Target, an HTH marR-type domain-containing protein from Hyphomicrobiales: MVRREDTESDRVGDLAAGDFELFRHLPHLLRRAHFEAEALFPLVYGEEVTSRQLALLTAVGQRPGLSQSAVAQQIGIDLNTCSDLVARLVAKKLLRRERSQIDGRTYALHLAPKGGRAFEEGIEKAAAYRESVSRRLTPAEHERLVVLLRRLLGLESSKL

Starting nanobody, numbered sequentially along the chain: QVQLVESGGGLVQAGGSLRLSCAASGYLFGILIMGWFRQAPGKEREGVAAMDYDGDQTLYADSVKGRFTISRDKGKNTVYLQMDSLKPEDTATYYCAAMKISDDDEVKQHWGQGTQVTVSS

Predicted structure:
């Protein structure tokens, strides 16, 4: 018996007979919050780049010369997705690739001039985007949520 | 299958006002945000104003704060953009947009056909 599938179905059924509330269920809340952040992104950043494209440009802008695999790891996407993303950004003249001087067999990533402007604009707009995502929260609540999410993700320990 | 229909554009002198309307119809489930973008000739489309579909929070571009007000007609799924103290720089095609959860659990942008706003000096 596949425990994960049966357990989830059984838990929902059993909890529906008790005190289960979908809008207090953390995995559901995380999914909904992600959707809202994605809906807000084009309102702040426009349509020139997607959120993943901006994340990649930011990673390269902060650490020029990163390999594709290092960028993929840093922004949390698989290598095939990263390769497609890089190719598209190169075609849009936002990114450029060079053969690594250290390894010759890999590519080092650098911002093209247009990508440099997109990176700088992205940094300038980051506060507005953060404020839009947290628009229903006080600044103190926002900071507490960040602390809790970092703990949830295992990024660092902190006290509440 | 959400449909968005803009109206209210036109020609106005600097300092004047216009009110844009956007009526949403069809399958409205999953809309998170509705709002307005604009595109001037030779420029990229930019966000102007937006509001929660199921809430009262509003967002404005810095260039329009204090001059533009977004609102909606509760229960009729119509979003308005009141544009006051218009400047020639506000000349653009204005697009209504809805940010909606799709069937594949992605957020998709849905667009109207746009309405022209021209502000003469």
């Amino acid at each position: 018996m596949v425990r994960r599938e049966d357990t989830e179905s059984d838990r929902v059924g059993d909890l529906a007979a008790g005190d289960f509330e979908l809008f207090r269920h953390l995995p559901h809340l995380l999914r909904r919050a992600h959707f809202e952040a994605e809906a807000l992104f084009p309102l702040v950043y426009g349509e020139e780049v997607t959120s993943r494209q901006l994340a990649l440009l930011t990673a390269v802008g902060q650490r020029p010369g990163l390999s594709q695999s290092a960028v993929a790891q840093q922004i949390g996407i698989d290598l095939n997705t990263c390769s497609d993303l890089v190719a598209r950004l190169v075609a849009k003249k936002l990114l450029r690739r060079e053969r690594s001087q250290i390894d010759g067999r890999t590519y080092a990533l650098h911002l093209a001039p247009k990508g440099g402007r997109a990176f700088e604009e992205g940094i300038e707009k980051a506060a507005a985007y953060r404020e839009s995502v947290s628009r229903r929260l006080t600044p103190a609540e926002h900071e507490r949520l960040v602390v809790l999410l970092r703990r949830l993700l295992g990024l660092e320990s902190s006290k509440l | 299958q959400v449909q968005l229909v803009e109206s209210g554009g036109g020609l106005v002198q600097a300092g004047g006002s216009l009110r844009l309307s956007c009526a949403a119809s069809g399958y409205l489930f999953g809309i998170l945000i509705m709002g307005w973008f604009r595109q001037a000739p030779g420029k990229e489309r930019e966000g102007v104003a937006a509001m929660d579909y199921d809430g009262d929070q509003t967002l404005y571009a810095d260039s329009v704060k204090g001059r533009f007000t977004i609102s909606r007609d509760k229960g009729k799924n119509t979003v308005y953009l009141q544009m006051d103290s218009l400047k020639p720089e506000d000349t653009a095609t204005y697009y209504c947009a809805a940010m909606k959860i799709s069937d594949d659990d992605e957020v998709k942008q849905h667009w109207g056909q746009g309405t022209q706003v021209t502000v003469s000096s």

All structures and binding effects here are computed, and only experiments could confirm them.

## Mutant 1

Problem: The binder's Phe29 in CDR1 has no steady target contact, and Gln57 in CDR2 only grazes target Arg135 and Arg136. What do F29E and Q57Y do?

Solution: Predicted binding is stronger, and this becomes the parent sequence. Glu29 still has no steady partner, while Tyr57 packs against Arg135. A ring suits arginine's flat end, though neither substitution is tested alone.

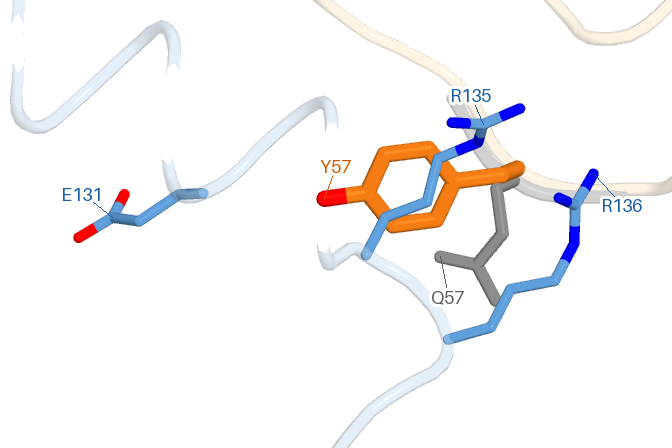
Q57Y with target Glu131, Arg135 and Arg136; close-ups show old side chains gray, new ones orange and target residues blue. Throughout, dashed lines are the polar contacts of just the one model drawn; the text follows the consensus of the predictions, so the two can differ.

## Mutant 2

Problem: In CDR3, Met99 rests on target Ala39, Asp104 has no steady contact, and Asp105 brushes target Phe35. How do M99I, D104E and D105S fare?

Solution: The mutant is far less likely to bind, by the model, which finds no reliable arrangement. Branching at 99 or lost charge at 105 could be responsible.

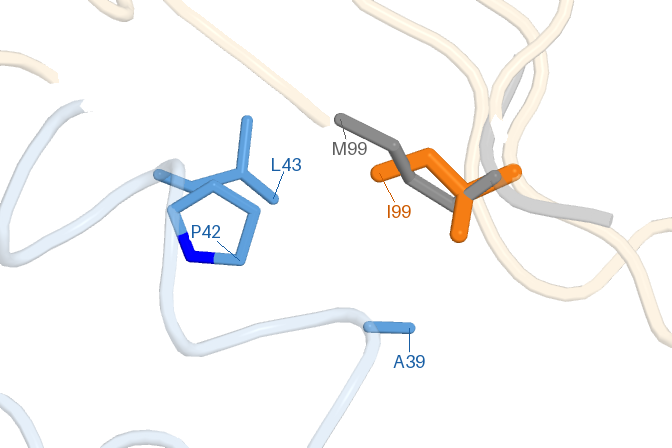
M99I with target Ala39, Pro42 and Leu43.

## Mutant 3

Problem: Binder Tyr57 lies against target Arg135, and Met99 against target Ala39. What follows from Y57E and M99A?

Solution: Predicted binding is essentially unchanged, so the parent sequence stays. Glu57 packs against Arg136, binder Leu59 picks up Arg135, and Ala99 still reaches Ala39. Methionine's length may be dispensable.

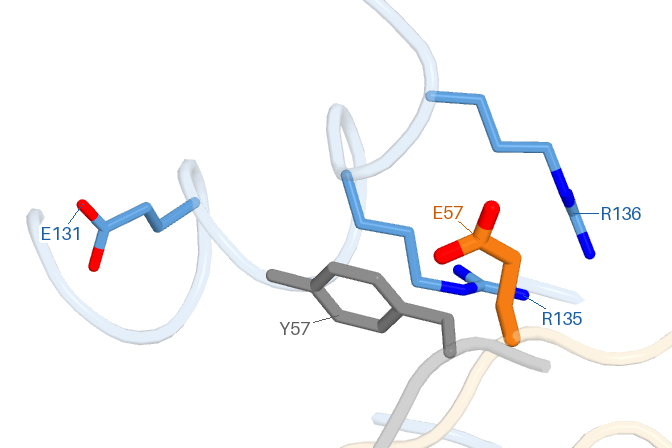
Y57E with target Glu131, Arg135 and Arg136.

## Mutant 4

Problem: In CDR2, Ala50 contacts target Leu43 and Leu59 contacts target Ser132. What happens with A50L and L59Y?

Solution: The pair is expected to hurt greatly, and the binder's placement becomes uncertain. Both side chains grow, so crowding at either site is plausible.

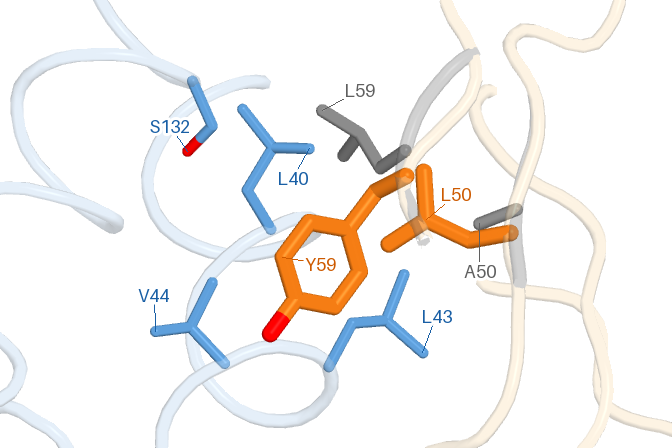
L59Y and A50L with target Leu40, Leu43, Val44 and Ser132.

## Mutant 5

Problem: Binder Ala50 meets target Leu43, and Tyr57 meets target Arg135. How do A50I and Y57F compare?

Solution: Predicted binding is much weaker, with no dependable complex. Phenylalanine keeps the ring, so suspicion falls on enlarging Ala50, a feature shared with mutant 4.

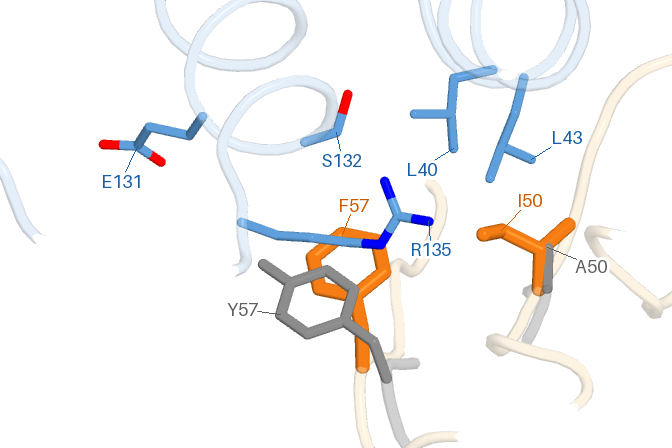
Y57F and A50I with target Leu40, Leu43, Glu131, Ser132 and Arg135.

## Mutant 6

Problem: Ile33 in CDR1 packs against target Leu40, while Asp105 skims target Phe35. What is the effect of I33T and D105W?

Solution: In the model this scores far below the parent sequence and finds no settled position. Threonine may suit the greasy Leu40 poorly, or tryptophan may be too bulky.

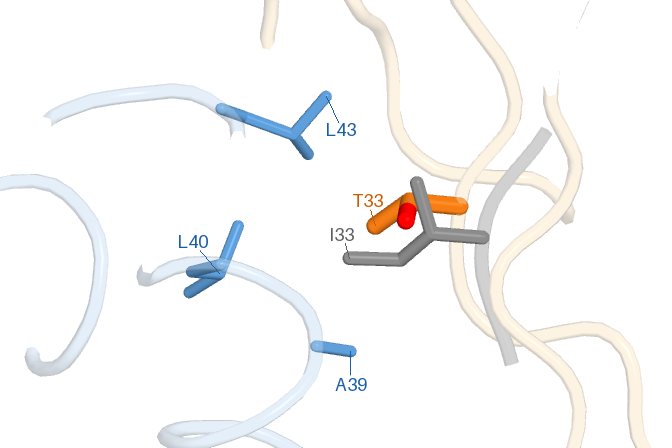
I33T with target Ala39, Leu40 and Leu43.

## Mutant 7

Problem: Asp52 in CDR2 forms salt bridges with target Arg135 and Arg136, Tyr57 touches that same Arg135, and Leu59 touches target Ser132. What about D52V, Y57G and L59I?

Solution: Predicted binding is sharply reduced, and no convincing complex emerges. Valine cannot form salt bridges and glycine has no side chain, so the arginines probably lose their hold.

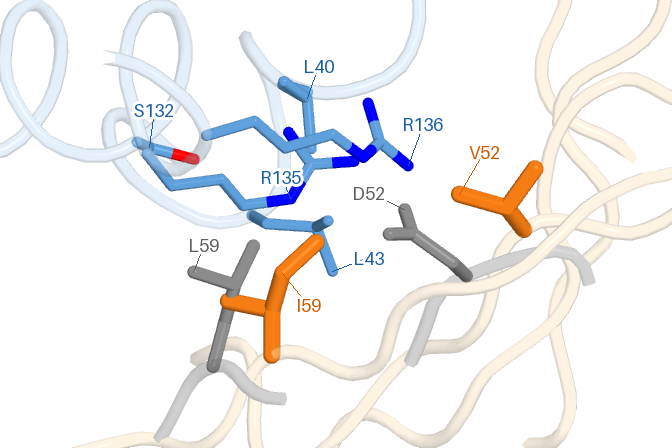
L59I and D52V with target Leu40, Leu43, Ser132, Arg135 and Arg136.

## Mutant 8

Problem: Leu32 in CDR1 covers target Phe35 and Ala39, and Ala50 adjoins target Leu43. What do L32I and A50N bring?

Solution: These substitutions are expected to hurt badly, leaving the docking unresolved. Another larger residue at 50 again suggests a tight space, though Ile32 may share the blame.

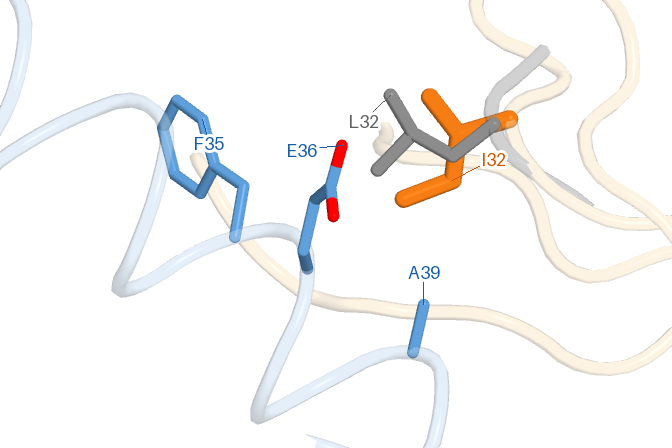
L32I with target Phe35, Glu36 and Ala39.

## Mutant 9

Problem: Binder Tyr57 leans on target Arg135, and Gln109 in CDR3 on target Pro42. Where do Y57S and Q109M lead?

Solution: Predicted binding is about the same, and the parent sequence is retained. Ser57 keeps Arg135 and hydrogen-bonds to Arg136, and Met109 keeps Pro42. Framework Arg45 loses its salt bridge with target Glu47, so gains and losses may cancel.

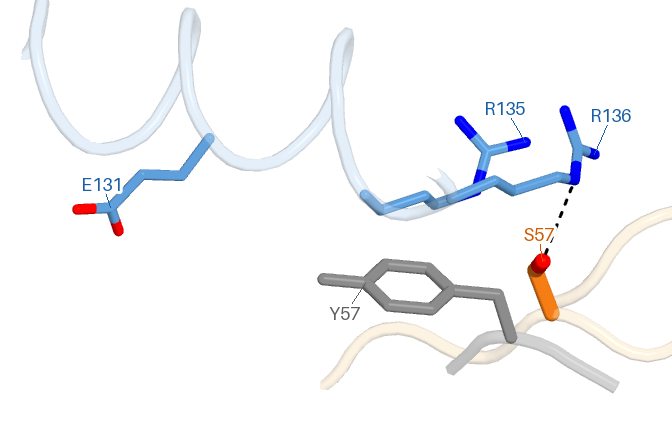
Y57S with target Glu131, Arg135 and Arg136.

## Mutant 10

Problem: Binder Leu32 contacts target Phe35 and Ala39, and Gln109 contacts target Pro42. How do L32R and Q109Y perform?

Solution: The mutant is less likely to bind, by the model. The new arginine pairs with target Glu36 but approaches the target's own Arg32. Tyr109 keeps Pro42 and hydrogen-bonds to Ala39's backbone, while binder Met99 loses Ala39. Repulsion and lost packing probably outweigh the new bonds.

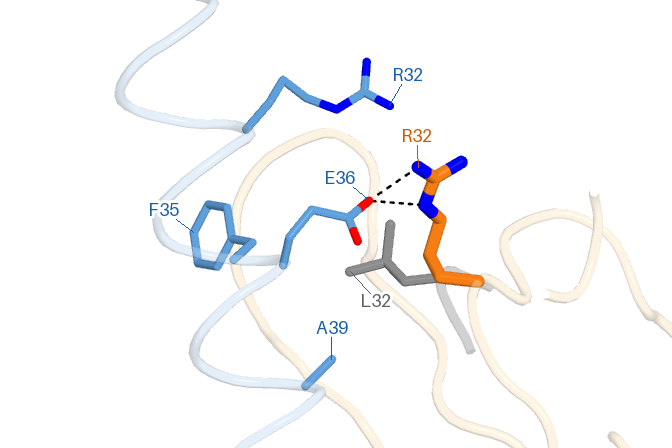
L32R with target Arg32, Phe35, Glu36 and Ala39.

## Mutant 11

Problem: Binder Asp52 bridges target Arg135 and Arg136, with Tyr57 also on Arg135. What comes of D52E and Y57I?

Solution: Predicted binding is weaker. Glu52 keeps both salt bridges and Ile57 packs against both arginines, so the contacts do not explain the drop.

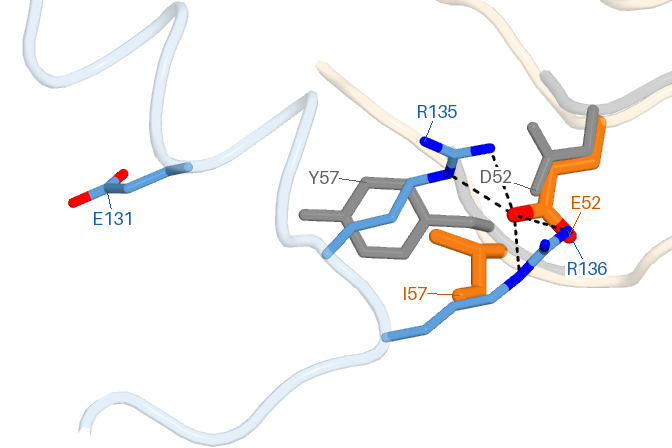
D52E and Y57I with target Glu131, Arg135 and Arg136.

## Mutant 12

Problem: Binder Ile33 touches target Leu40, and Asp52 pairs with target Arg135 and Arg136. What if I33L accompanies D52E?

Solution: Predicted binding is improved, making this the parent sequence. Leu33 reaches target Ala39 as well as Leu40, Glu52 holds both bridges, and binder Leu59 shifts from target Ser132 to Leu43. Broader hydrophobic packing may explain the gain. Since D52E appears here too, Ile57 looks the likelier problem in mutant 11.

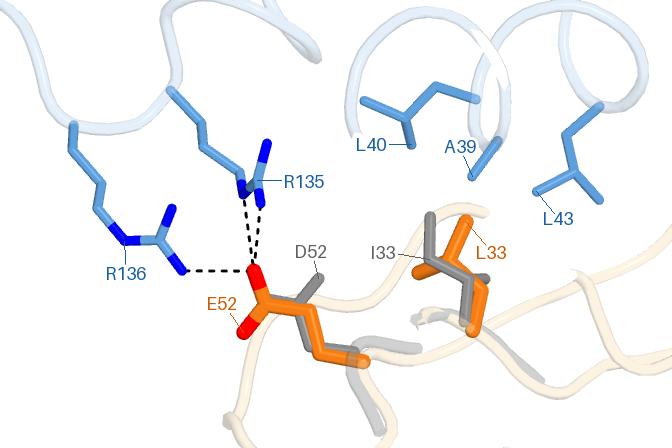
I33L and D52E with target Ala39, Leu40, Leu43, Arg135 and Arg136.

## Mutant 13

Problem: Binder Leu32 packs against target Phe35 and Ala39, and Tyr57 against target Ser132 and Arg135. Asp105 now bridges target Arg31 and touches Phe35. What do L32T, Y57G and D105N do?

Solution: Predicted binding is far weaker, without a trustworthy arrangement. Two packing side chains shrink and a charge disappears, and any of these could matter.

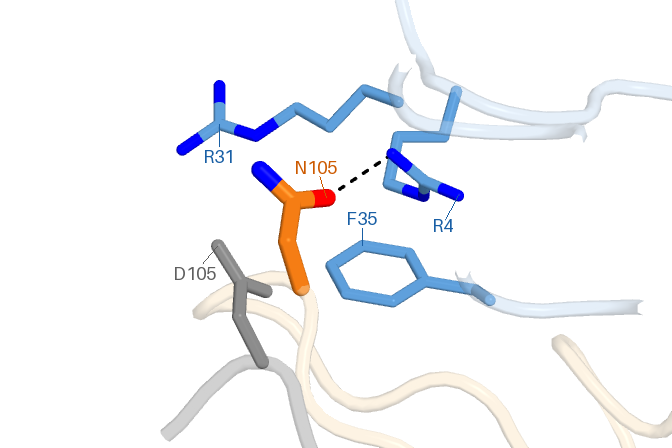
D105N with target Arg4, Arg31 and Phe35.

## Mutant 14

Problem: Binder Leu59 sits on target Leu43, while in CDR3 Ile101 meets target Phe35 and Gln109 meets target Pro42. How do L59Y, I101V and Q109I fare?

Solution: The set is expected to help and becomes the parent sequence. Tyr59 packs against target Leu43 and Val44 and hydrogen-bonds to Leu43's backbone. Val101 and Ile109 retain their partners, although binder Glu52 nears the like-charged target Glu36. Tyrosine's added contacts may contribute, and its tolerance here points to A50L in mutant 4.

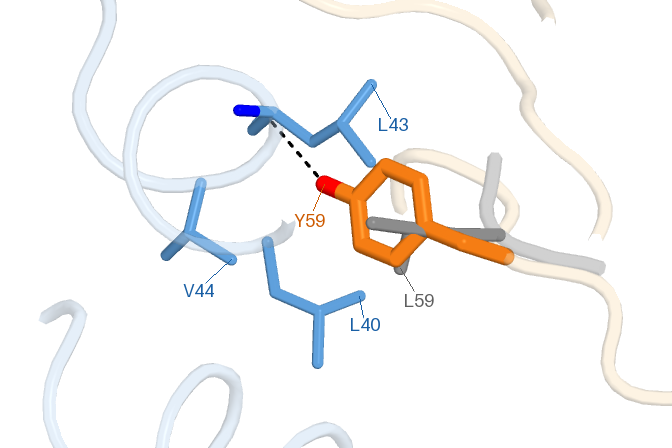
L59Y with target Leu40, Leu43 and Val44.

## Mutant 15

Problem: Binder Glu52 bridges target Arg135 and Arg136 near Glu36. Tyr59 holds target Leu43 and Val44, and Asp105 engages target Arg31 and Phe35. What follows from E52Q, Y59K and D105E?

Solution: Predicted binding is greatly reduced. Gln52 only hydrogen-bonds to Arg136, Lys59 moves to target Ser132, and binder Tyr57 loses that serine. Glu105 preserves its contacts. A new bridge between binder Glu106 and target Arg52 apparently cannot offset the lost bridges and packing.

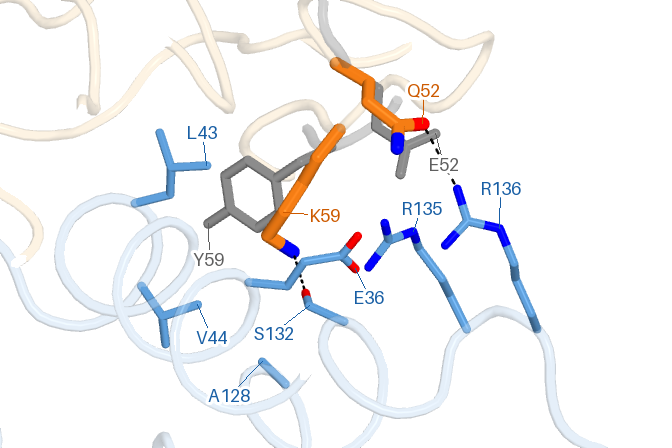
Y59K and E52Q with target Glu36, Leu43, Val44, Ala128, Ser132, Arg135 and Arg136.

## Mutant 16

Problem: Binder Leu32 and Val107 in CDR3 both contact target Phe35 and Ala39, and Val107 also touches target Glu38. What happens with L32F and V107M?

Solution: The model scores this far below the parent sequence. Phe32 packs against target Glu36 and Ala39, and Met107 against Glu38 and Ala39. Both larger residues abandon Phe35, a likely cause.

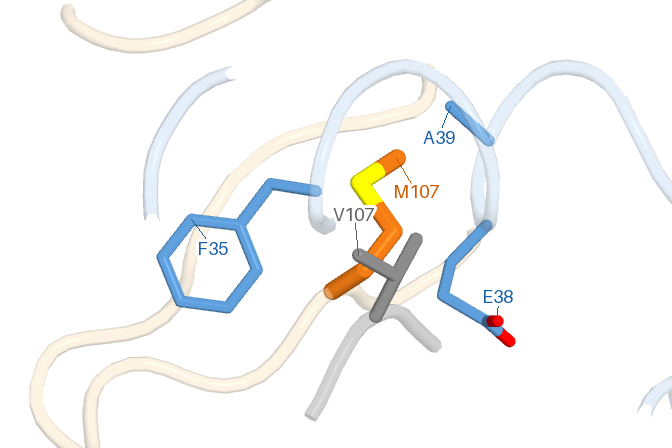
V107M with target Phe35, Glu38 and Ala39.

## Mutant 17

Problem: Binder Leu32 contacts target Phe35 and Ala39, Asp105 target Arg31 and Phe35, and Ile109 target Pro42. What is the effect of L32I, D105T and I109T?

Solution: The combination is expected to hurt. Ile32 keeps its partners and adds target Glu36, but the threonines only graze Phe35 and Pro42. The salt bridges to target Arg31 and, from binder Arg45, to target Glu47 vanish. These losses probably matter most.

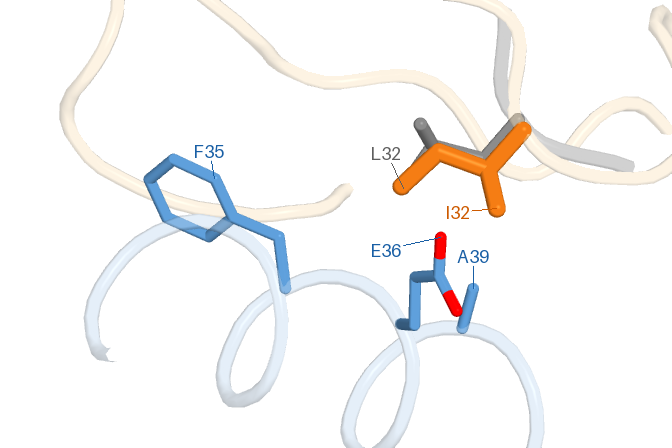
L32I with target Phe35, Glu36 and Ala39.

## Mutant 18

Problem: Binder Glu52 pairs with target Arg135 and Arg136, Tyr59 grips target Leu43 and Val44, and Ile109 rests on target Pro42. What about E52W, Y59L and I109T?

Solution: The mutant is much less likely to bind, by the model. Trp52 packs against target Glu36 with no salt bridges, Leu59 and Thr109 make only glancing contacts, and binder Tyr57 loses target Ser132. Charge pairing and packing both seem to suffer.

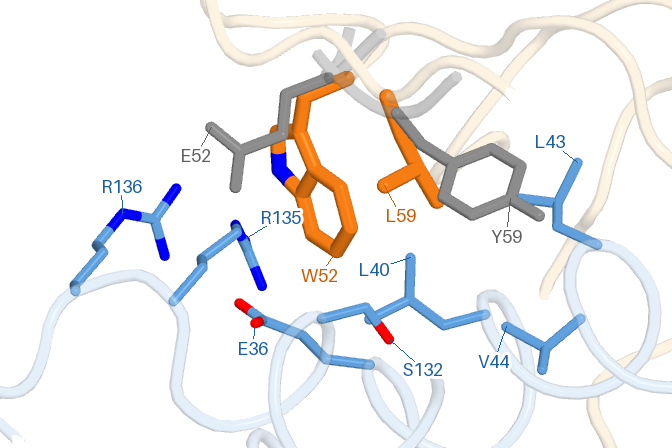
E52W and Y59L with target Glu36, Leu40, Leu43, Val44, Ser132, Arg135 and Arg136.

## What the target wants

Mutant 14 is the best design, with predicted binding far stronger than the start. It carries F29E, I33L, D52E, Q57Y, L59Y, I101V and Q109I.

Final sequence: QVQLVESGGGLVQAGGSLRLSCAASGYLEGILLMGWFRQAPGKEREGVAAMEYDGDYTYYADSVKGRFTISRDKGKNTVYLQMDSLKPEDTATYYCAAMKVSDDDEVKIHWGQGTQVTVSS

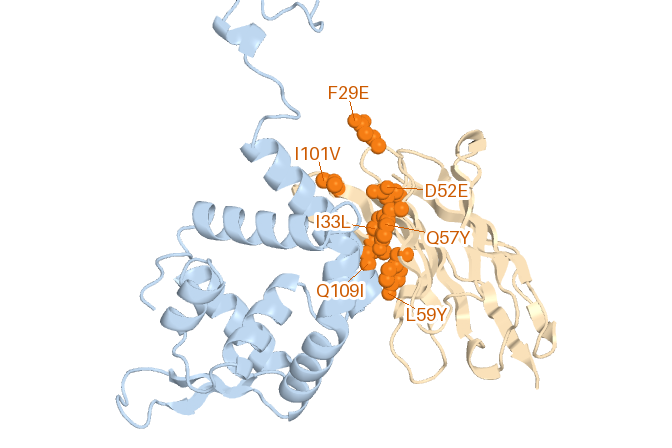
The whole final complex, with the target pale blue, the binder pale orange and side chains that differ from the start as orange spheres.

The predictions favor hydrophobic cover for the target's helical stretch from Phe35 to Val44. The binder supplies leucines at 32 and 33, valines at 101 and 107, Met99, Ile109 and framework Phe37. Small Ala50 suits target Leu43, and Tyr59 adds both packing and a backbone hydrogen bond there.

Around this patch, they favor complementary charges: an acid at binder position 52 for target Arg135 and Arg136, Asp105 for target Arg31, and Arg45 for target Glu47. Binder position 57 appears flexible, accepting tyrosine, serine or glutamate.

Although substitutions were always tested together, the predictions argue against enlarging the binder's Ala50, replacing Leu32, removing the acids at 52 or 105, placing glycine at 57, or giving up contact with target Phe35.